# Building a minibinder around a valine on a DUF4429 domain

Let's begin with a valine. It sits in a loop of our target, a DUF4429 domain-containing protein, just past a short helix and close to the edge of a beta strand. Nearby, an arginine and a lysine form a basic patch.

Here is the target: MAELQLEGAELVLHLSGAEKAEAVHGDLRVPLSAVRGVEVLDDTHGWTGIGVGFKVGMRVPGVATVATVRGHGEKMFIAVHGDTPRGVRVRLADAPWDEWIVGCADPEAVAATLASAS

And here is the starting minibinder, 74 residues long: QPDYPEFWVNDVDPDDLKPKDILEIAKIAKKILPKYSKDYLEFLKKYLELAEKKYGKPEEYKKLYEKAKKILNQ

Backbone model:
């Protein structure tokens, strides 16, 4: 499962081997200075919706969505799983992505950790 | 809404994927997603084309692509 981790002055989204294959993407890395906000999402399902735009990745209904999504001048990365419907929305600036949507078991702890490090 | 897996490769950015990840992804995809080998080959063809245009030194990328292609059976 994808995990947000602090590594020095960077925020890293670590993908499992299966997630890397599904998304056709390696781990994601940004400087902490790029983080503009972290929001707890009670339901990442609404954020995994497939809208108009270009995509690279995979959706397995009821299981997971792991993908890069582009549209309307915005670029997102989504890593969500059906068995962890809660997660975080990480907003970024001056980075290759505008947002990460990440399913996690304890999104309040993740948000608190990122808030204390920034 | 279809109740089956969807795999998308309709936008490729060579900056989204490090060369070191190419072989790892090919090996994992062959093991767990063998039905999508053709889709991975299509992705890799697009990736190589764009990487060559962007970086101008394709020999290392071409070697990695050929190794991944052999892993995926093409």
């Amino acid at each position: 499962m994808a995990e947000l981790q602090l590594e020095g002055a960077e925020l890293v989204l670590h993908l499992s081997g299966a997630e890397k294959a599904e998304a056709v993407h390696g781990d994601l890395r940004v400087p902490l200075s790029a983080v503009r906000g972290v929001e707890v999402l009670d339901d990442t399902h609404g954020w995994t919706g497939i809208g108009v735009g270009f995509k690279v990745g995979m959706r397995v209904p009821g299981v997971a969505t792991v993908a890069t999504v582009r549209g309307h001048g915005e670029k997102m990365f989504i890593a969500v799983h059906g068995d962890t419907p809660r997660g975080v929305r990480v907003r970024l600036a001056d980075a290759p992505w505008d947002e990460w949507i990440v399913g996690c078991a304890d999104p309040e702890a993740v948000a608190a950790t990122l808030a204390s490090a920034s | 809404q279809p109740d089956y897996p969807e795999f998308w490769v309709n936008d490729v950015d060579p900056d989204d994927l490090k060369p070191k990840d190419i072989l790892e992804i090919a090996k994992i995809a062959k093991k767990i997603l063998p039905k999508y080998s053709k889709d991975y080959l299509e992705f890799l063809k697009k990736y190589l084309e764009l990487a060559e245009k962007k970086y101008g030194k394709p020999e290392e990328y071409k070697k990695l692509y050929e190794k991944a292609k052999k892993i995926l059976n093409q």

Every structure is predicted, and every effect comes from a computed assessment of the interface, not a measurement.

That valine is the target's Val24, and the binder surrounds it with Phe7, Leu17, Ile25 and Phe43. A binder strand pairs with the target's backbone from Lys55 to Arg59, an acidic loop faces the target's Arg70 and Lys75, and the binder's first helix lies against the target's helix. We compare each variant with its parent, the best design so far.

## The binder's N-terminus and acidic loop

We start with P2V, near the tip of the binder, where Pro2 only grazes the target's Pro61. The modelled interface is essentially unchanged, so we keep the parent. Valine finds no lasting contact, which suggests that this position contributes little.

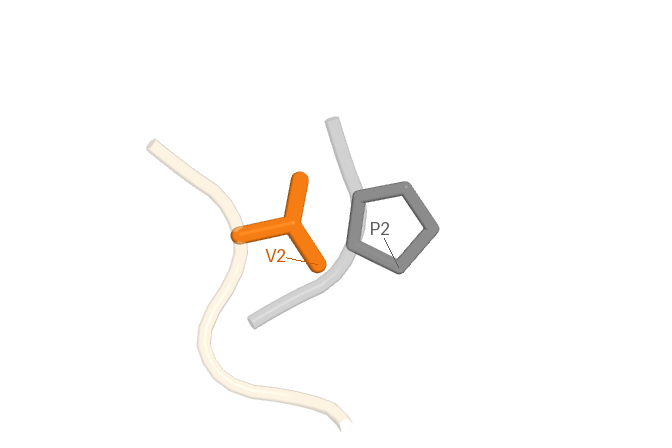
P2V, with the old side chain in gray and the new in orange; target residues, blue in other close-ups, are too distant to appear. Dashes in these pictures mark polar contacts in a single prediction; the text counts only contacts that most of the models share.

P2Y replaces the same proline with a large aromatic residue. In silico, this variant is about level with the parent, which stays. Tyrosine has no steady partner either, so extra size seems to buy nothing here.

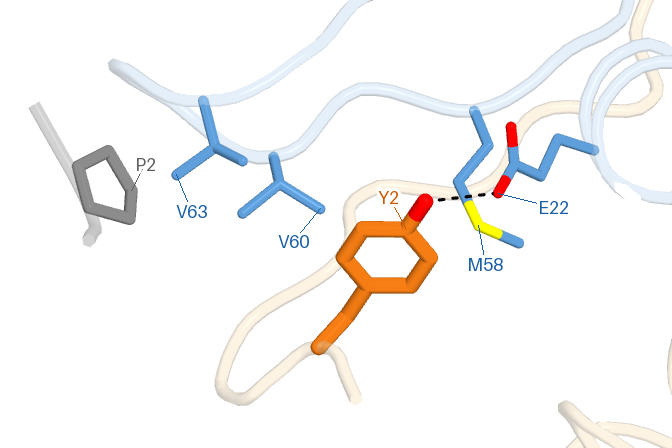
P2Y, with the old binder laid onto the new pose, and target residues Glu22, Met58, Val60 and Val63.

Now move to the binder's loop, where Asp13 forms salt bridges with the target's Arg70 and Lys75. D13N keeps the shape and removes the charge. The modelled interaction gets weaker. Asparagine merely brushes Arg70, and the binder's Asp16 loses its own bridge to that arginine. The negative charge probably helps hold the whole loop against the basic patch.

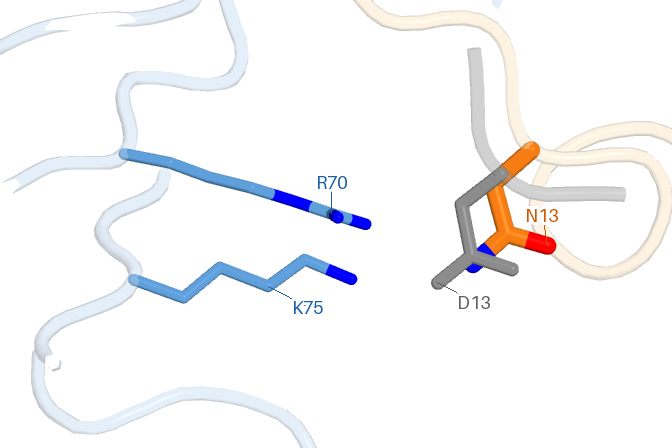
D13N beside the target's Arg70 and Lys75.

## Facing the target's helix

In the binder's first helix, Ala29 makes glancing contact with the target's Ala21. A29V adds two methyl groups. The modelled interface deteriorates sharply. The binder can no longer be placed with confidence, so we have no new contacts to interpret. One possibility is that a branched side chain is too bulky where the helices meet.

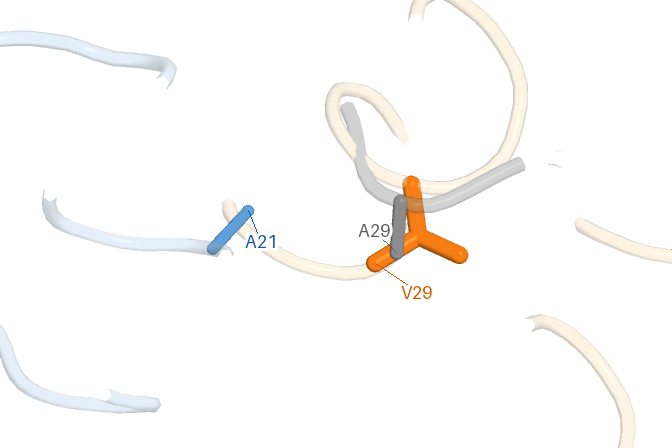
A29V opposite the target's Ala21.

Just beyond that helix, the binder's Leu33 rests on the target's Met58. What happens with L33Y? This variant far outperforms the parent in silico, and becomes the new parent. Tyrosine keeps the Met58 contact, lies against the target's Glu22 and hydrogen-bonds to it. The binder's Tyr40 also gains contact with Val24. The likely advantage is that the ring still covers a nonpolar surface while the hydroxyl reaches a polar partner, which leucine cannot do.

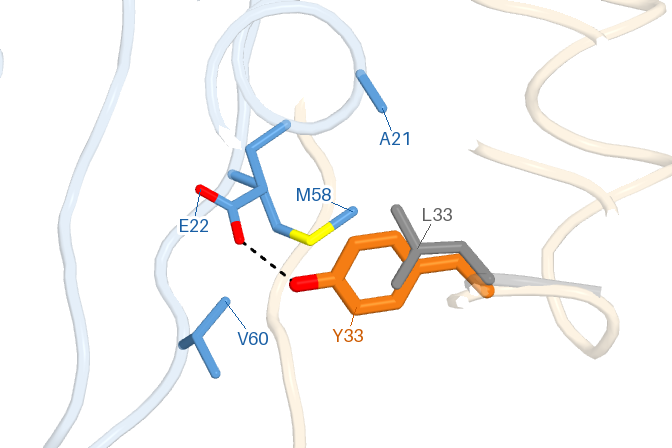
L33Y among the target's Ala21, Glu22, Met58 and Val60.

With Tyr33 in place, consider Y40M in the binder's second helix. Tyr40 touches the target's Ala21 and Val24, and hydrogen-bonds to the Ala21 backbone. The modelled interaction becomes much weaker. Methionine still reaches Val24 but loses both links to Ala21. A flexible hydrophobic chain apparently cannot stand in for a rigid ring with a polar tip.

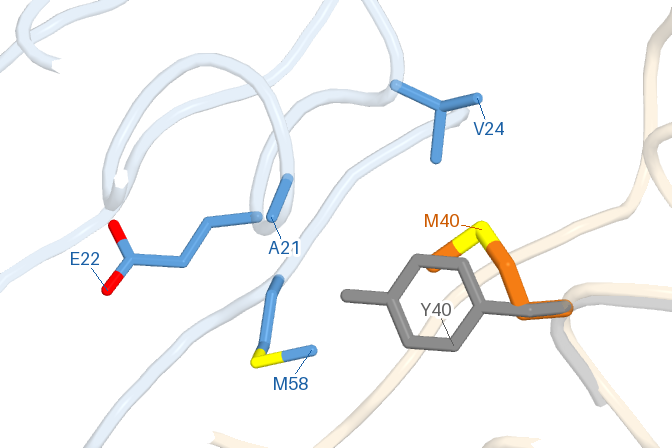
Y40M with the target's Ala21, Glu22, Val24 and Met58.

Back in the binder's first helix, Asp21 just reaches the target's Gly26. D21F trades its small charged group for a ring. In silico, the variant underperforms by a wide margin. Phenylalanine does touch the target's Lys20, Val24, His25 and Gly26, and the binder's Tyr47 meets Val24 and Val56. But the binder's Phe7 loses Val24 and Gly57, and its Asn10 loses the target's Phe54. The new contacts seem to come at the cost of seating the binder's strand.

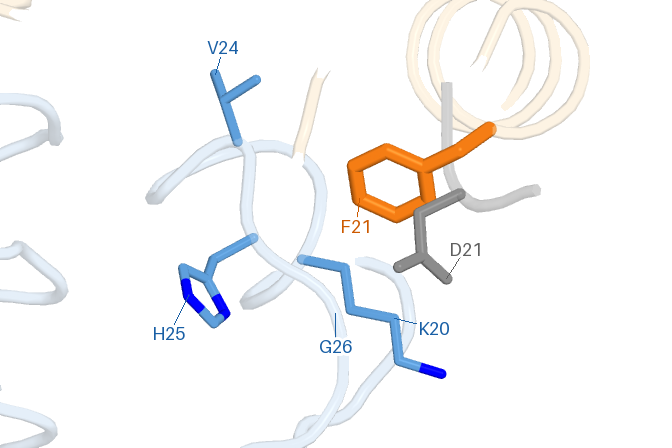
D21F against the target's Lys20, Val24, His25 and Gly26.

## Around Val24 and the neighbouring strand

Just ahead of the binder's strand, Pro5 lies against the target's Met58 and Val60 in the current parent. With P5Y, the modelled interface deteriorates. Tyrosine retains only Met58. Further along, the binder's Phe7 loses the target's Gly57, and its Trp8 loses Met58 and Ala67. Proline restricts the backbone, so it may help line up the strand that follows.

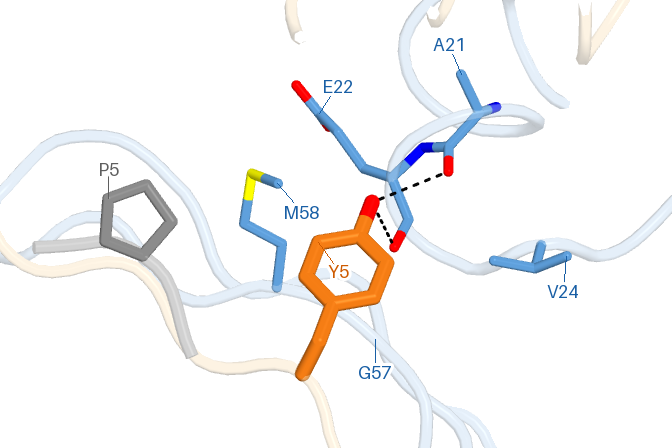
P5Y, with the old binder superimposed on the new pose, and target residues Ala21, Glu22, Val24, Gly57 and Met58.

Ile25, in the binder's first helix, nestles among the target's Lys20, Ala21, Val24 and His25. The mutation I25K gives a much weaker modelled interaction. Lysine touches all the same residues, yet we see the rearrangement that accompanies D21F: the binder's Tyr47 gains contacts while its Phe7 and Asn10 lose them. A positive charge is plausibly unwelcome on this largely nonpolar surface beside Lys20. Notice that keeping the same neighbours does not guarantee the same fit.

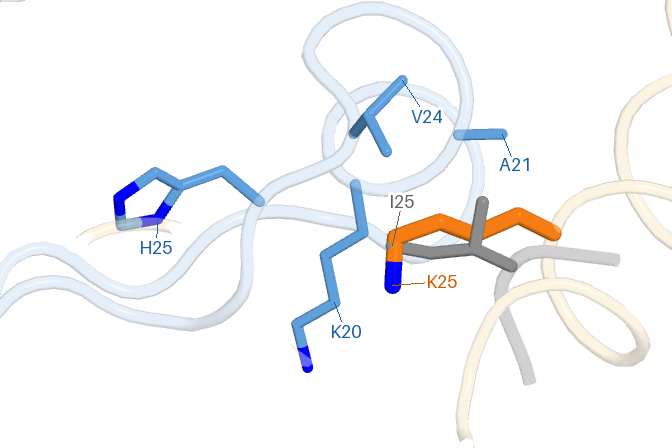
I25K among the target's Lys20, Ala21, Val24 and His25.

Next is L17F, at a binder loop residue that contacts the target's Val24 and His25. This variant underperforms in silico. Phenylalanine keeps Val24 but loses His25, and the binder's Pro5 exchanges its contact with the target's Met58 for one with Pro61. The larger, flatter side chain may nudge the binder out of position.

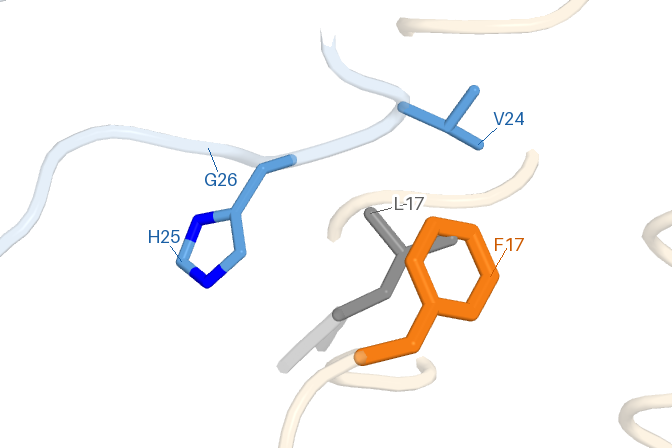
L17F near the target's Val24, His25 and Gly26.

P5K returns us to the binder's proline on Met58 and Val60, this time with a long, charged replacement. The modelled interaction weakens. Lysine makes no persistent contact with the target. Taken with P5Y, this suggests a preference for proline's compact, rigid, nonpolar ring.

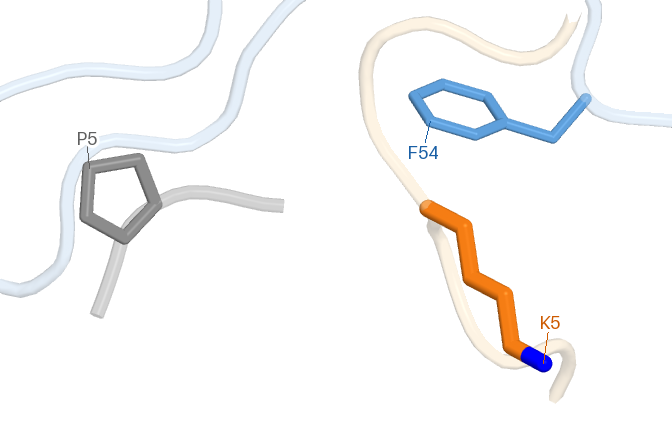
P5K, with the old binder overlaid on the new pose, and the target's Phe54.

Y40R puts a charged hydrogen-bond donor where the binder's tyrosine bonds to the target's Ala21 backbone and touches Val24. The modelled interface deteriorates severely. Arginine only skims Ala21, Glu22 and Val24, forming no salt bridge with the glutamate. The binder's Phe7 loses Val24 and Gly57, while its Trp8 trades the target's Ala67 for Phe54. As with methionine, the likely problem is that a flexible chain cannot reproduce the ring's fit.

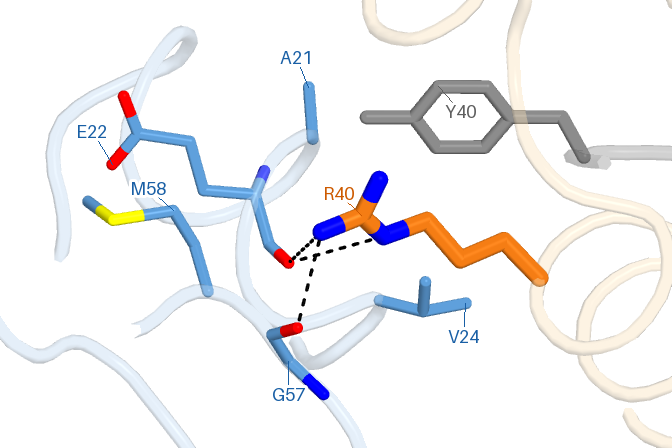
Y40R with the target's Ala21, Glu22, Val24, Gly57 and Met58.

One helical turn along, the binder's Phe43 touches the target's Val24 and Val56. F43L keeps it hydrophobic but makes it smaller. The modelled interface improves, and we carry Leu43 forward alongside Tyr33. Leucine retains only Val24, and the binder's Pro5 loses Met58, so the contacts do not explain the gain. Perhaps leucine simply fits with less strain.

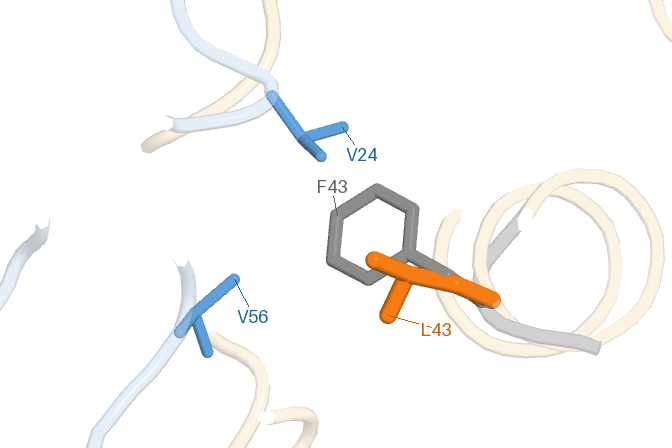
F43L beside the target's Val24 and Val56.

## The basic patch and the His25 loop

The binder's Asp16 forms salt bridges with the target's Arg70 and Lys75, while its backbone hydrogen-bonds to the target's His25. D16H substitutes a mostly neutral ring. Against the new parent, it underperforms in silico. Histidine keeps the His25 bond, touches His25 and Thr68, and hydrogen-bonds to Lys75 and, backbone to backbone, to Gly26. However, both salt bridges disappear and, among other shifts, the binder's Asp13 loses its bridge to Arg70. The added contacts apparently cannot replace that charged network.

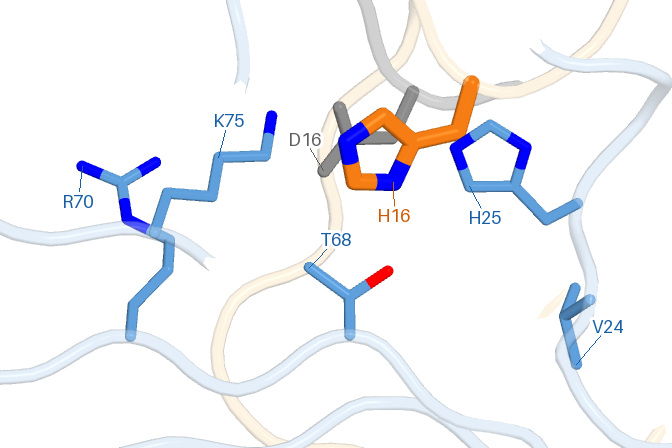
D16H with the target's Val24, His25, Thr68, Arg70 and Lys75.

D16E keeps the charge facing Arg70 and Lys75 and lengthens the side chain by one carbon. The modelled interaction gets weaker. Glutamate makes both salt bridges, but the backbone bond to His25 is gone. The binder's Asp13 also loses its bridge to Lys75, and its Asp21 leaves Gly26. Position 16 therefore seems to depend on reach as well as charge.

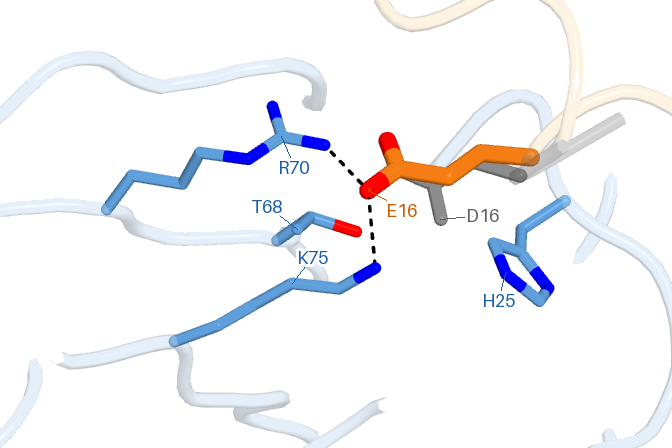
D16E with the target's His25, Thr68, Arg70 and Lys75.

In this parent, the binder's Asp21 sits against the target's Gly26. With the smaller, neutral side chain of D21S, the modelled interface deteriorates greatly. The prediction settles on no reliable arrangement, so contacts cannot tell us why. Since phenylalanine also fares badly, aspartate itself may matter, perhaps because its charge stabilizes the beginning of the binder's helix.

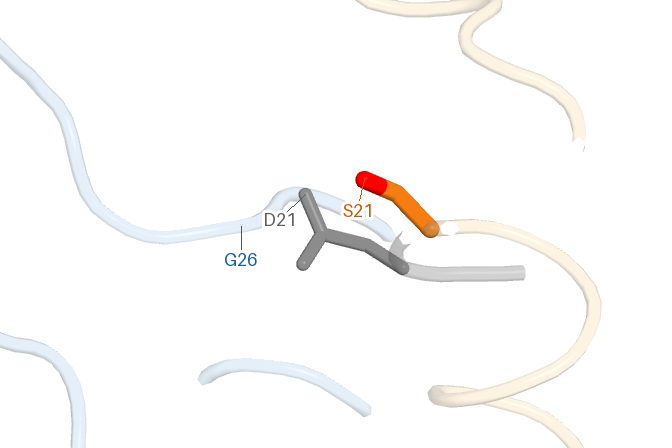
D21S next to the target's Gly26.

## Between the target's helix and strand

Y40F removes only the hydroxyl from the binder's Tyr40, the group that bonds to the target's Ala21 backbone. The variant underperforms in silico. The ring still touches Ala21 and Val24, and the binder's Leu43 gains Val56, but the hydrogen bond is lost and the binder's Phe7 slips off Val24 and Gly57. The setback is smaller than with methionine or arginine, although the parent differs. We can infer that both ring and hydroxyl contribute.

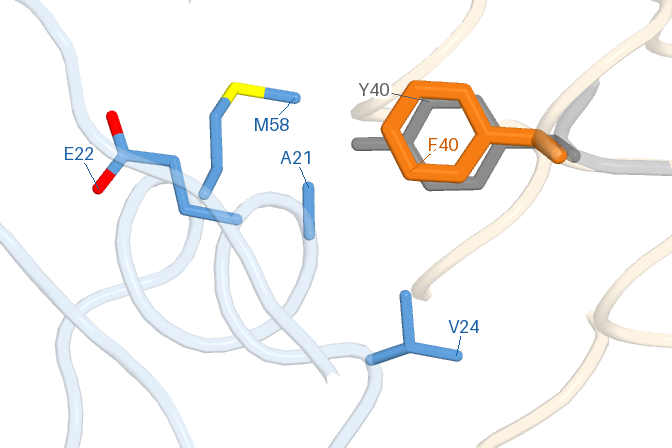
Y40F with the target's Ala21, Glu22, Val24 and Met58.

What about Phe7 itself? From the binder's strand, it spans the target's Val24, Gly57 and Met58. F7V substitutes a shorter residue that is common in strands. The modelled interaction becomes far weaker. Valine hardly reaches Gly57 and Met58, and misses Val24. The binder's Tyr40 also loses Val24, and its Asp13 loses the bridge to Lys75. Because glycine has no side chain, the target probably offers a hollow here that a ring fills and valine cannot.

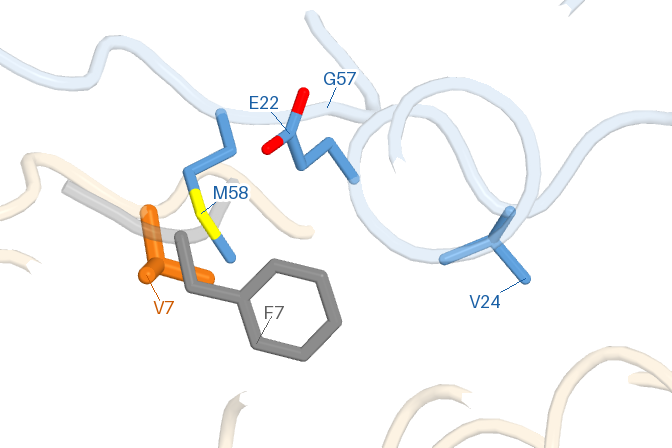
F7V with the target's Glu22, Val24, Gly57 and Met58.

## The whole interface

The best design combines L33Y and F43L. It far outperforms the starting design in silico, and its interface is predicted with confidence.

Here is its sequence: QPDYPEFWVNDVDPDDLKPKDILEIAKIAKKIYPKYSKDYLELLKKYLELAEKKYGKPEEYKKLYEKAKKILNQ

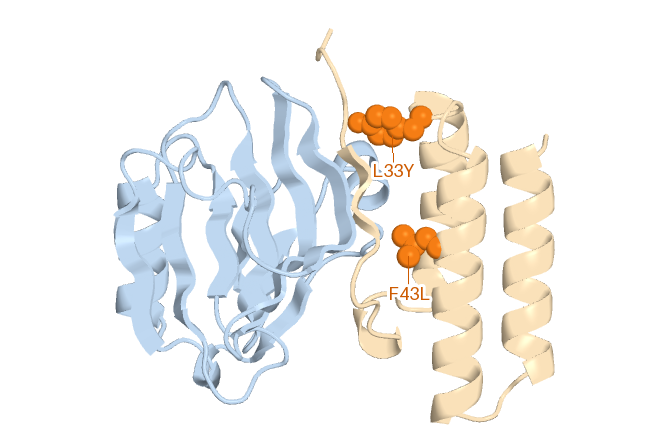
The final complex, with the target in pale blue, the binder in pale orange and the changed side chains, Tyr33 and Leu43, as orange spheres.

So what does this target want? The predictions favor a binder strand paired with the target's Lys55 to Arg59, beside a closely fitted hydrophobic cluster around Val24. On the binder, that means an aromatic ring at position 7, leucine at 17 and 43, and isoleucine at 25. The binder's Trp8 also makes broad contact, though no variant tests it.

Around that cluster, the predictions favor precisely placed polar groups. The binder's Tyr33 and Tyr40 combine ring contacts with hydrogen bonds to the target's Glu22 and Ala21 backbone, respectively. Aspartates at binder positions 13 and 16 meet Arg70 and Lys75, and another is preferred at 21. Proline at 5 and alanine at 29 beat the replacements tried, while position 2 appears indifferent.

On this computed evidence, avoid extra bulk at 17, 21 and 29, positive charge at 5, 25 and 40, and neutralizing the loop's aspartates at 13 and 16 or lengthening the latter. And watch the binder's Phe7: every variant that takes it off the target's Val24 or Gly57 is predicted to interact more weakly, whatever contacts it gains elsewhere.